Mutations in a minibinder designed against TELO2 interacting protein 2

The starting design was an 86-residue helical minibinder that sat with its fourth helix along TELO2 interacting protein 2 from Percomorphaceae, possibly represented here by a single domain. All structures and binding effects described below were computational predictions, not measurements.

Target sequence: MSRCHDDVLRLVLTNMEAEQKVALRRVYASALPLMGVAVCRHLRQVERVVLGYLEVRDPPEETSRLKILEVLQITTRAAWPRVACRVAPLLRCLMKLLVAVDSDGELRLSVRQRLMDQASVCLQLLDACCHGDVQRLLQQVDSSCCSSEVLRCLATVIATPER

Starting binder sequence: MSRRELRRRLREAIELFRQVPELRGLSPADFRARKAEYRAQLEGIVDERYAPYLRRFDAARTEQEARSVVLDLLLDYAFEIQRRSR

Here is the predicted structure of the unmutated complex.
């Protein structure tokens, strides 16, 4: 039972890494969260998928990027120790996403807000993984980097109490 | 490189990041002229380790692409400062 599902998951992730057509990427991205915490068996592939999918727009609904942010939340919650060593590339990816979404004049307001909110949740989860390292890094850049929307998302992470 | 120099470069990269959105909506000639001004500022904070950022900046054809390059650079400096603090 679990081997069969794991073989399907490995195949899905492998196909996702190679897929270039936006419509097919959306189908894969929509399916991936349904696997739940099982995705944590393949964290290296998941990371590559996350990094590659968050770079590519999926207008008008942004289904792919929203679903991939959901996958990142699942993996960060379920696999804290293994995610902690990958915080730097994930943080870079999330920051680039926030800036790109902020700059994208074609996004509907509701879709923009959902992307910003979900990326902020991911930043908070990563910060918890690394005991406030994300918060400390963002404090070095927050006053200078951002429009009001990106600044708002960063302020949420910065204001989170240290543990 | 000294911690003071790293902080100087981060501060300048952040300032450049704030300015780059001014490229939006410019005519092609104004875009090239303003981008050239930013390119000169970037030269002052990039050494051999980060030289590929100059090539990426030169290749950028939109404000978004140029902004992404400067973001990557400023994050590299912030990460390096954080690493040295541990």
């Amino acid at each position: 039972m679990s081997r069969c599902h794991d073989d399907v998951l490995r195949l899905v992730l492998t196909n996702m890494e190679a897929e270039q057509k936006v419509a097919l990427r959306r189908v894969y991205a929509s399916a991936l969260p349904l696997m739940g915490v099982a995705v944590c068996r393949h964290l290296r592939q998941v990371e590559r998928v996350v990094l590659g999918y968050l770079e590519v727009r999926d207008p008008p609904e942004e289904t792919s990027r929203l679903k991939i942010l959901e996958v990142l939340q699942i993996t960060t919650r379920a696999a804290w120790p293994r995610v902690a060593c990958r915080v730097a590339p994930l943080l870079r990816c999330l920051m680039k996403l926030l800036v790109a979404v902020d700059s994208d004049g074609e996004l509907r307001l509701s879709v923009r807000q959902r992307l910003m909110d979900q990326a902020s949740v991911c930043l908070q989860l990563l910060d918890a993984c690394c005991h406030g390292d994300v918060q400390r890094l963002l404090q070095q850049v927050d006053s200078s980097c951002c429009s009001s929307e990106v600044l708002r998302c960063l302020a949420t992470v910065i204001a989170t109490p240290e543990r | 490189m000294s911690r003071r120099e790293l902080r100087r470069r981060l501060r300048e990269a952040i300032e450049l990041f704030r300015q780059v959105p001014e490229l939006r909506g410019l005519s092609p000639a104004d875009f090239r002229a303003r981008k050239a001004e930013y390119r000169a500022q970037l030269e002052g904070i990039v050494d051999e380790r980060y030289a590929p950022y100059l090539r990426r900046f030169d290749a950028a054809r939109t404000e978004q692409e140029a902004r992404s390059v400067v973001l990557d650079l400023l994050l590299d400096y912030a990460f390096e400062i954080q690493r040295r603090s541990r």

On the binder's fourth helix, L71 and L75 lay against the target's helical stretch from R92 to V99, while D72 and D76 formed salt bridges with its R92, and D72 also with K96. Further along, binder F79 met target A88, L91 and L137, and binder R86 paired with target D133. The first helix brought I14, F17 and R18 up to the target loop spanning V141 to C145, with F17 also touching target V99.

The first mutant combined F to A at position 17, D to N at position 72 and L to F at position 75. The modelled interface deteriorated sharply, and no reliable placement of the binder was found. The mutations removed the ring beside target V99 and C145, neutralized the charge that paired with R92 and K96, and enlarged the side chain facing R92 and M95. Their separate effects could not be distinguished, and the starting design was kept.

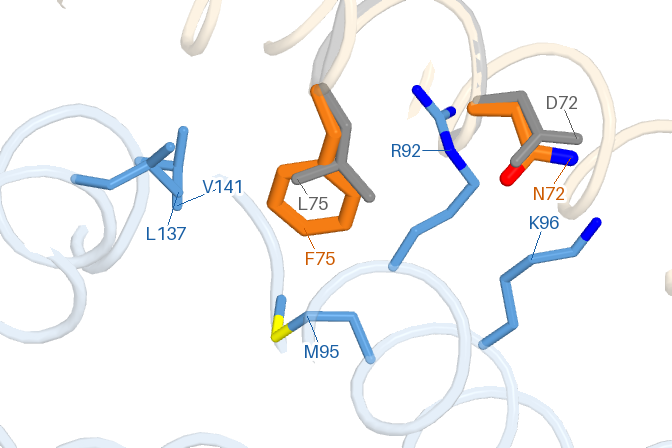
L75F and D72N laid onto the starting pose near target R92, M95 and K96, with old side chains in gray, new ones in orange and target residues in blue. These views use one predicted model apiece and draw its polar contacts as dashes; only those that persist from model to model count as bonds in the text.

Changing I to L at position 14, R to Y at position 18 and R to K at position 67 made the modelled interaction weaker. L14 still touched target V141, Y18 hydrogen-bonded to the backbone of S144 and C145, and K67 stayed against V99 while adding a hydrogen bond to S103. These contacts offered no clear reason for the decline, and the mutations were dropped.

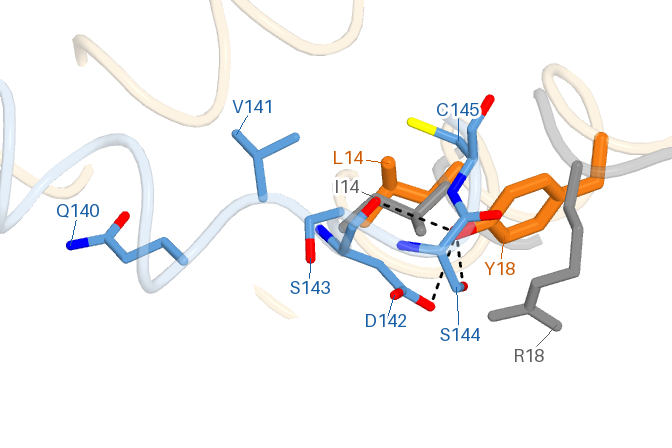
R18Y and I14L beside the target loop from V141 to C145.

With E to F at position 63, the modelled interface improved. The glutamate, on the fourth helix, had made no lasting contact, whereas the phenylalanine rested against target S103, and binder R67 gained a hydrogen bond to the backbone of V99. An uncharged ring may have covered this edge of the site better than a carboxylate that favors water. This mutant became the best design so far, and F63 was carried forward.

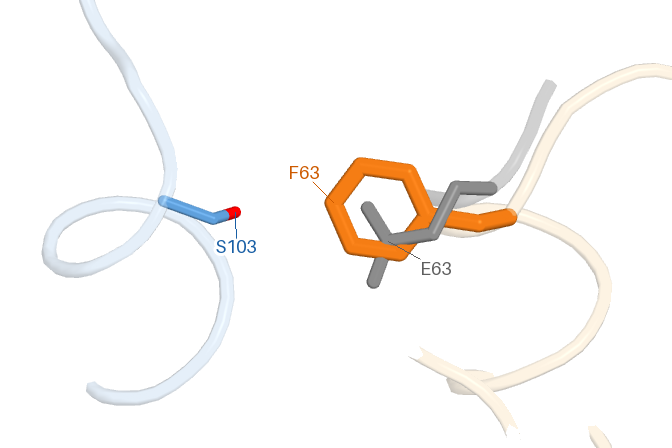
E63F next to target S103.

The modelled interaction got weaker with L to I at position 75. Isoleucine kept the contact with target R92 and also reached M95, and binder R18 and S68 gained hydrogen bonds. However, binder F63 left S103, R67 lost its bond to V99, and Q82 no longer lay against L137. Branching close to the backbone may have altered how the whole helix was seated, and leucine was retained.

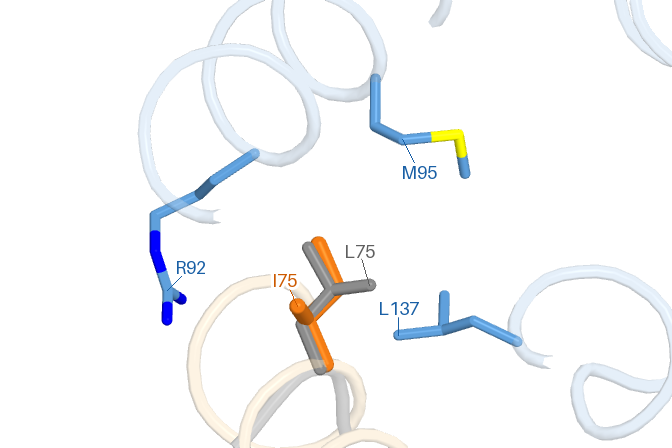
L75I among target R92, M95 and L137.

Substituting I to R at position 14 left the modelled interaction essentially unchanged. In the best design so far, the isoleucine touched target V141 and C145. Arginine preserved both contacts, extended to D142 and hydrogen-bonded to the backbone of Q140. The position evidently had room for a long, charged side chain, but the new contacts brought no net gain and it was not adopted.

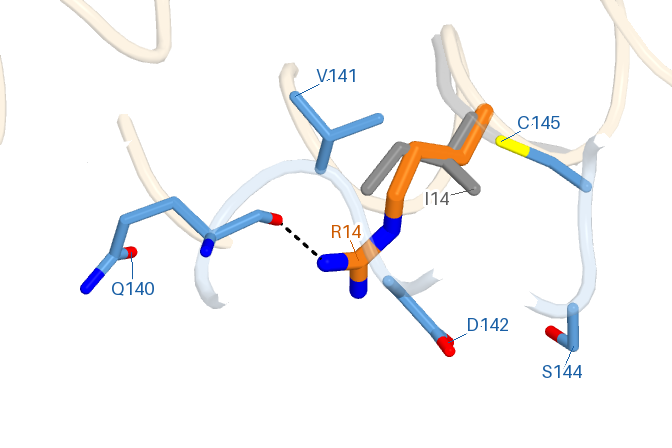
I14R with target Q140, V141, D142 and C145.

A mutant carrying L to Y at position 10, on the first helix, had a poorer modelled interface. Tyrosine touched target Q140 just as leucine had, but binder I14 and L74 both lost contact with V141, and F63 with S103. The larger ring may have held the neighboring side chains away from the target loop, so L10 stayed.

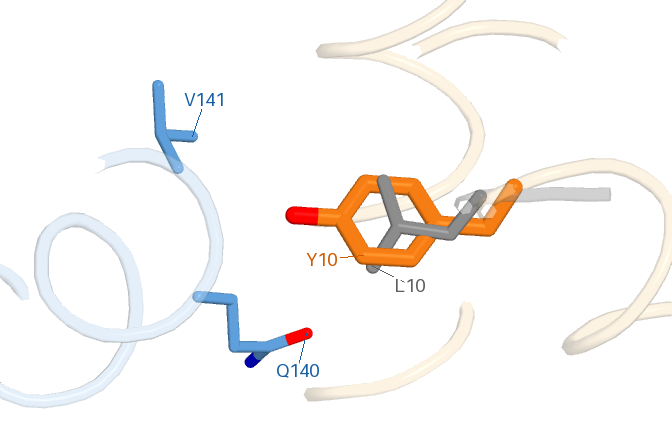
L10Y near target Q140 and V141.

The next mutant joined F to Y at position 17, Q to M at position 64 and A to L at position 78. Its modelled interaction was much weaker, and the binder shifted on the target. Y17 touched V150 in place of V99 and C145, M64 gave up the glutamine's marginal contact with S103, and L78 reached M95 as well as L137. Binder F63 also left S103, and R67 lost its bond to V99. A hydroxyl at position 17 may have suited its largely nonpolar surroundings poorly, although no single mutation could be blamed. None was kept.

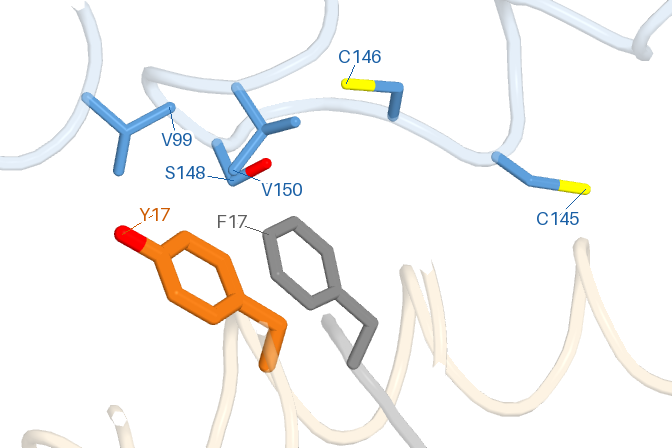
F17Y with target V99, C145, C146 and V150.

On its own, F to L at position 17 caused a large deterioration of the modelled interface. Phenylalanine had spanned target V99 and C145, but leucine reached only C145. Although binder R18 gained a hydrogen bond to S144, F63 lost its contact and R67 its bond to V99. The ring's reach appeared to be needed to link the target's helix and loop, and F17 remained.

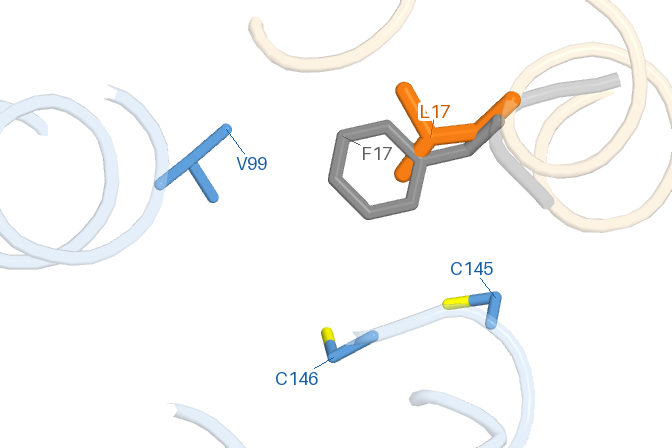
F17L beside target V99, C145 and C146.

The modelled interaction neither strengthened nor weakened appreciably after F to M at position 79. Methionine maintained contact with target A88 and L137 but not L91, and binder F63 again left S103. This nonpolar patch seemed to accept a flexible hydrophobic chain about as well as a ring. The best design so far kept its phenylalanine.

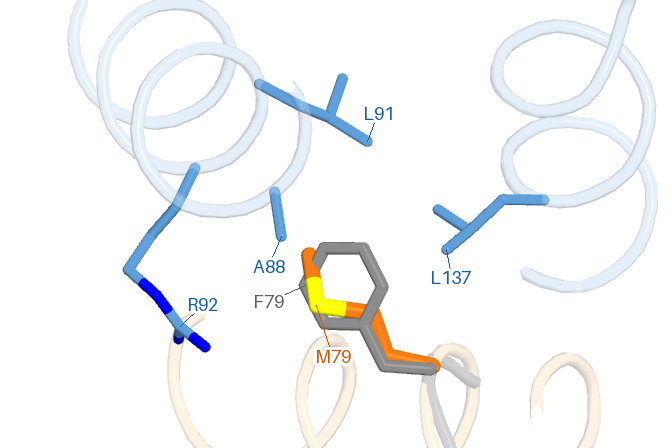
M79 replacing F79 near target A88, L91 and L137.

Introducing L to F at position 75 alone weakened the modelled interaction. The ring met target L91 and M95 instead of R92, and binder F63 lost S103. Since isoleucine had also fared worse here, the site probably selected for the shape of leucine, with hydrophobicity alone being insufficient. The mutation was discarded.

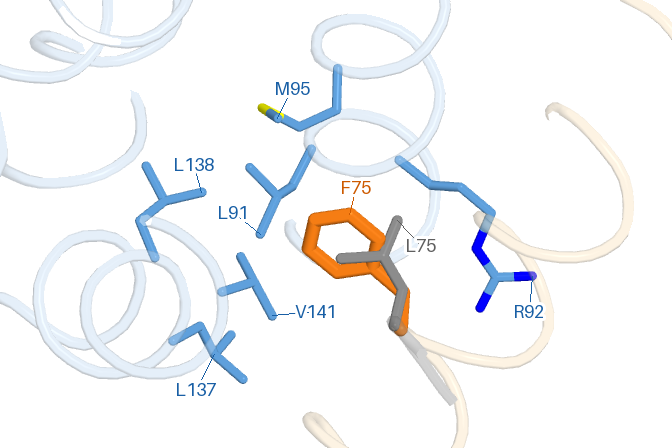
L75F among target L91, R92, M95 and L137.

Together, F to Y at position 17, F to L at position 63 and F to Y at position 79 made the modelled interface far poorer. Y79 preserved the contacts with target A88, L91 and L137. In contrast, Y17 retained only C145, L63 had no lasting partner, and binder R67 came away from both V99 and S103. The loss of V99 by residue 17 echoed the earlier tyrosine and leucine mutants, though the contributions were not separable. All three phenylalanines were retained.

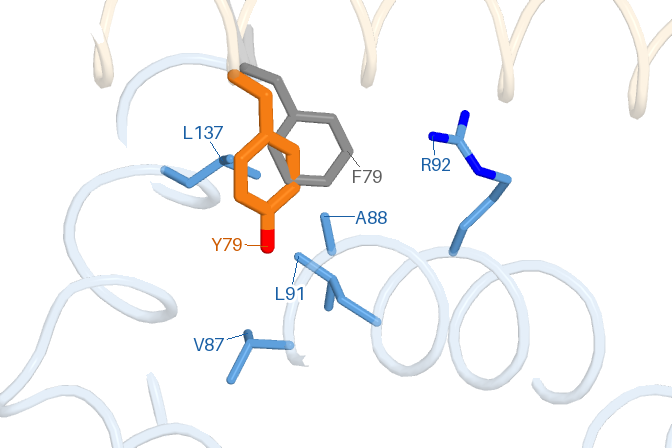
F79Y with target A88, L91, R92 and L137.

Combining R to H at position 18, L to Y at position 71 and L to V at position 75 greatly weakened the modelled interaction. The binder could not be placed with confidence, so the new contacts were unknown. R18 had only grazed target S144, whereas L71 had lain against M95 and K96, and L75 against R92. Enlarging one central leucine while shortening the other plausibly spoiled the fit, and the set was rejected.

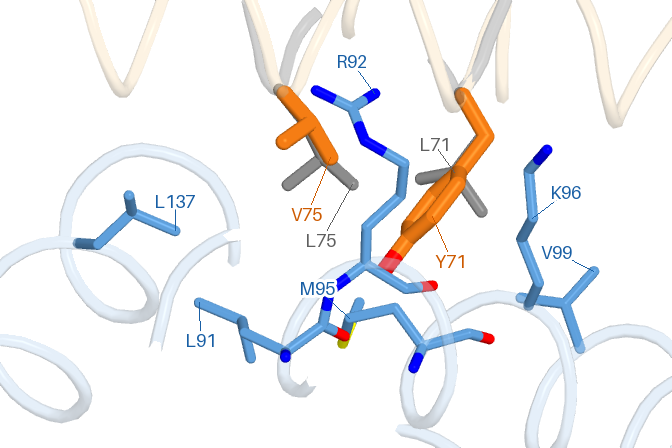
L71Y and L75V laid onto the earlier design's pose near target R92, M95, K96 and V99.

Another mutant carried R to I at position 24, S to E at position 68 and A to V at position 78. The modelled interface deteriorated markedly, even though E68 formed a salt bridge with target K96, which the serine had scarcely reached. V78 touched L137 as alanine had, while I24 could not replace the arginine's hydrogen bond to the backbone of S103. Binder L74 also lost V141, and F63 lost S103. Whatever the salt bridge contributed did not rescue the combination, which was set aside.

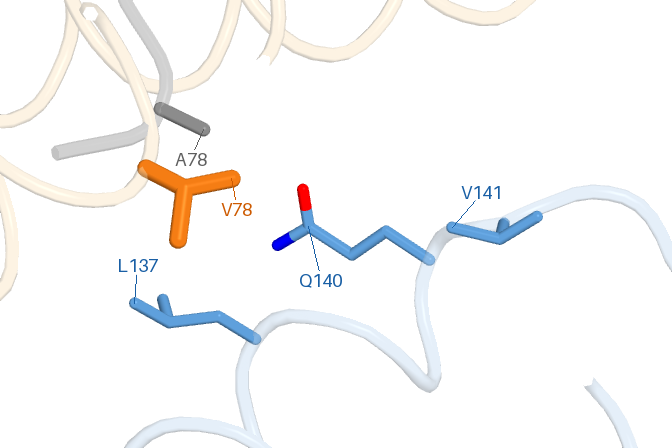
A78V beside target L137, Q140 and V141.

Exchanging L to I at position 74 made no real difference to the modelled interaction. Both side chains rested against target V141, suggesting that this spot was less sensitive to branching than position 75. The best design so far was unchanged.

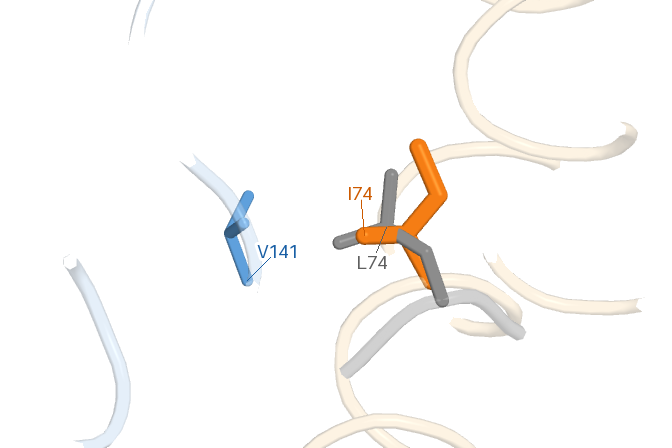
L74I next to target V141.

When R to L at position 24 was made singly, the modelled interaction got weaker. From a binder loop, the arginine had donated a hydrogen bond to the backbone of target S103, which a leucine side chain cannot do. Binder F17 also lost C145, F63 lost S103, and R67 lost its bond to V99. R24 may therefore have steadied this end of the interface, and it was kept.

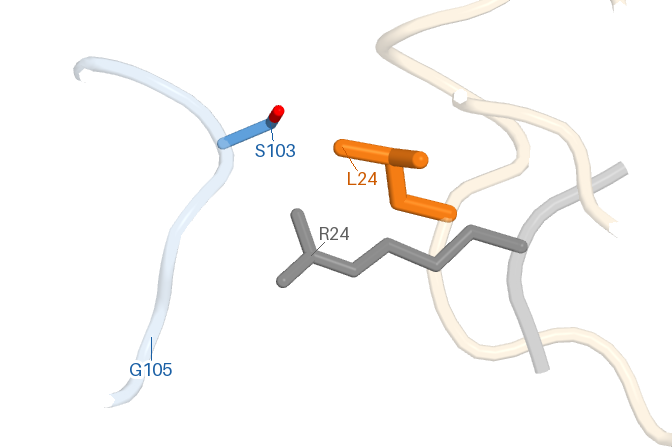
R24L near target S103 and G105.

The combination of I to K at position 14, L to M at position 74 and A to M at position 78 made the modelled interaction stronger. K14 gave up target V141 but kept C145, hydrogen-bonded to the backbone of Q140 and formed a salt bridge with D142. Residue 74 moved from V141 to C145. Where alanine had touched only L137, M78 lay across L137, Q140 and V141, with a backbone hydrogen bond to Q140.

Elsewhere, binder S68 gained a hydrogen bond to K96 and Q82 one to the backbone of L137, while F63 left S103 and R67 lost its bond to V99. Fuller coverage of the target loop probably explained the gain, but no single mutation could be credited. All three were carried forward in the new best design so far.

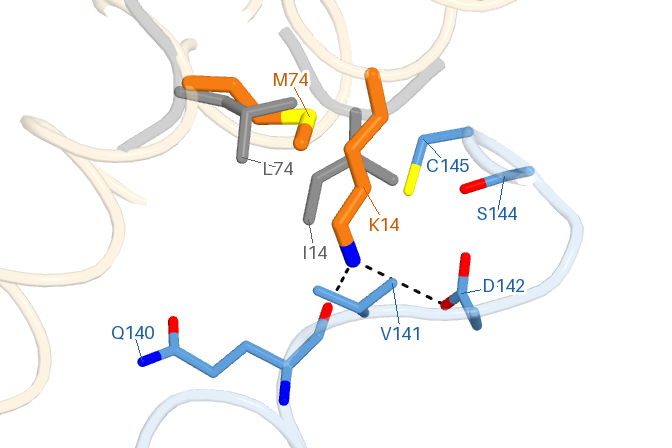
I14K and L74M with target Q140, V141, D142 and C145.

With M to R at position 78, the modelled interface deteriorated severely, leaving no dependable binding arrangement. Methionine had covered target L137, Q140 and V141. Arginine is also long, but its charged tip was probably ill suited to this largely nonpolar spot, close to the target's own R136. M78 was retained.

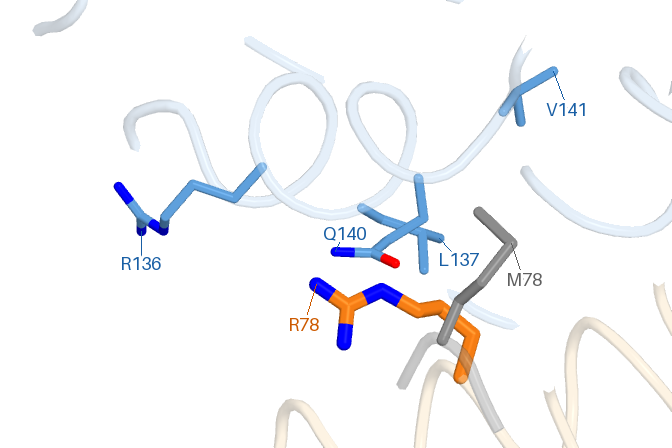
M78R near target R136, L137, Q140 and V141.

The best design overall was thus the one with K14, F63, M74 and M78. Its modelled interaction was far stronger than that of the starting design, and its interface was predicted with confidence.

Final binder sequence: MSRRELRRRLREAKELFRQVPELRGLSPADFRARKAEYRAQLEGIVDERYAPYLRRFDAARTFQEARSVVLDLMLDYMFEIQRRSR

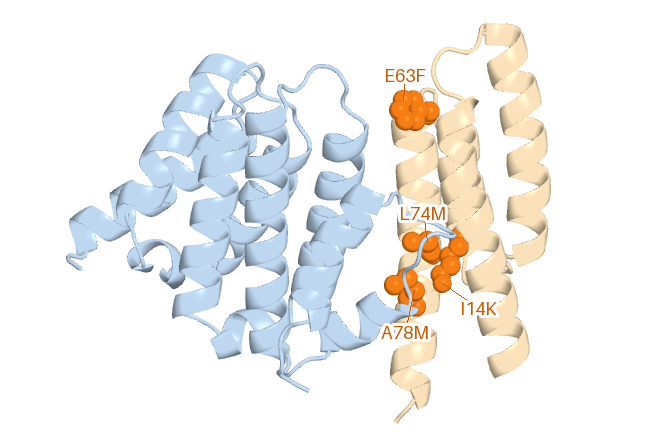
The final complex, with the target in pale blue, the binder in pale orange and side chains that differ from the start as orange spheres.

Overall, the predictions favored a closely fitted hydrophobic center, with phenylalanine at binder position 17 bridging target V99 and C145, and leucine at 75 against R92. L71 lay alongside, although it was never varied alone. Position 79 accepted phenylalanine or methionine, and position 74 leucine or isoleucine. Methionines at 74 and 78 with lysine at 14 were favored as a set along the target's L137 to C145 stretch. Phenylalanine was preferred to glutamate at 63, though its contact with S103 did not persist.

Around this center, the predictions favored arginine at binder position 24 for the backbone of target S103. The best design also kept acidic D72 and D76 opposite the target's basic R92 and K96, and R86 opposite D133, pairings that were not tested individually. The substitutions to avoid, on these predictions, were leucine at 17 or 24, isoleucine or phenylalanine at 75, tyrosine at 10 and arginine at 78. Tyrosine at 17 was also suspect, having appeared only in combinations with much weaker modelled interactions.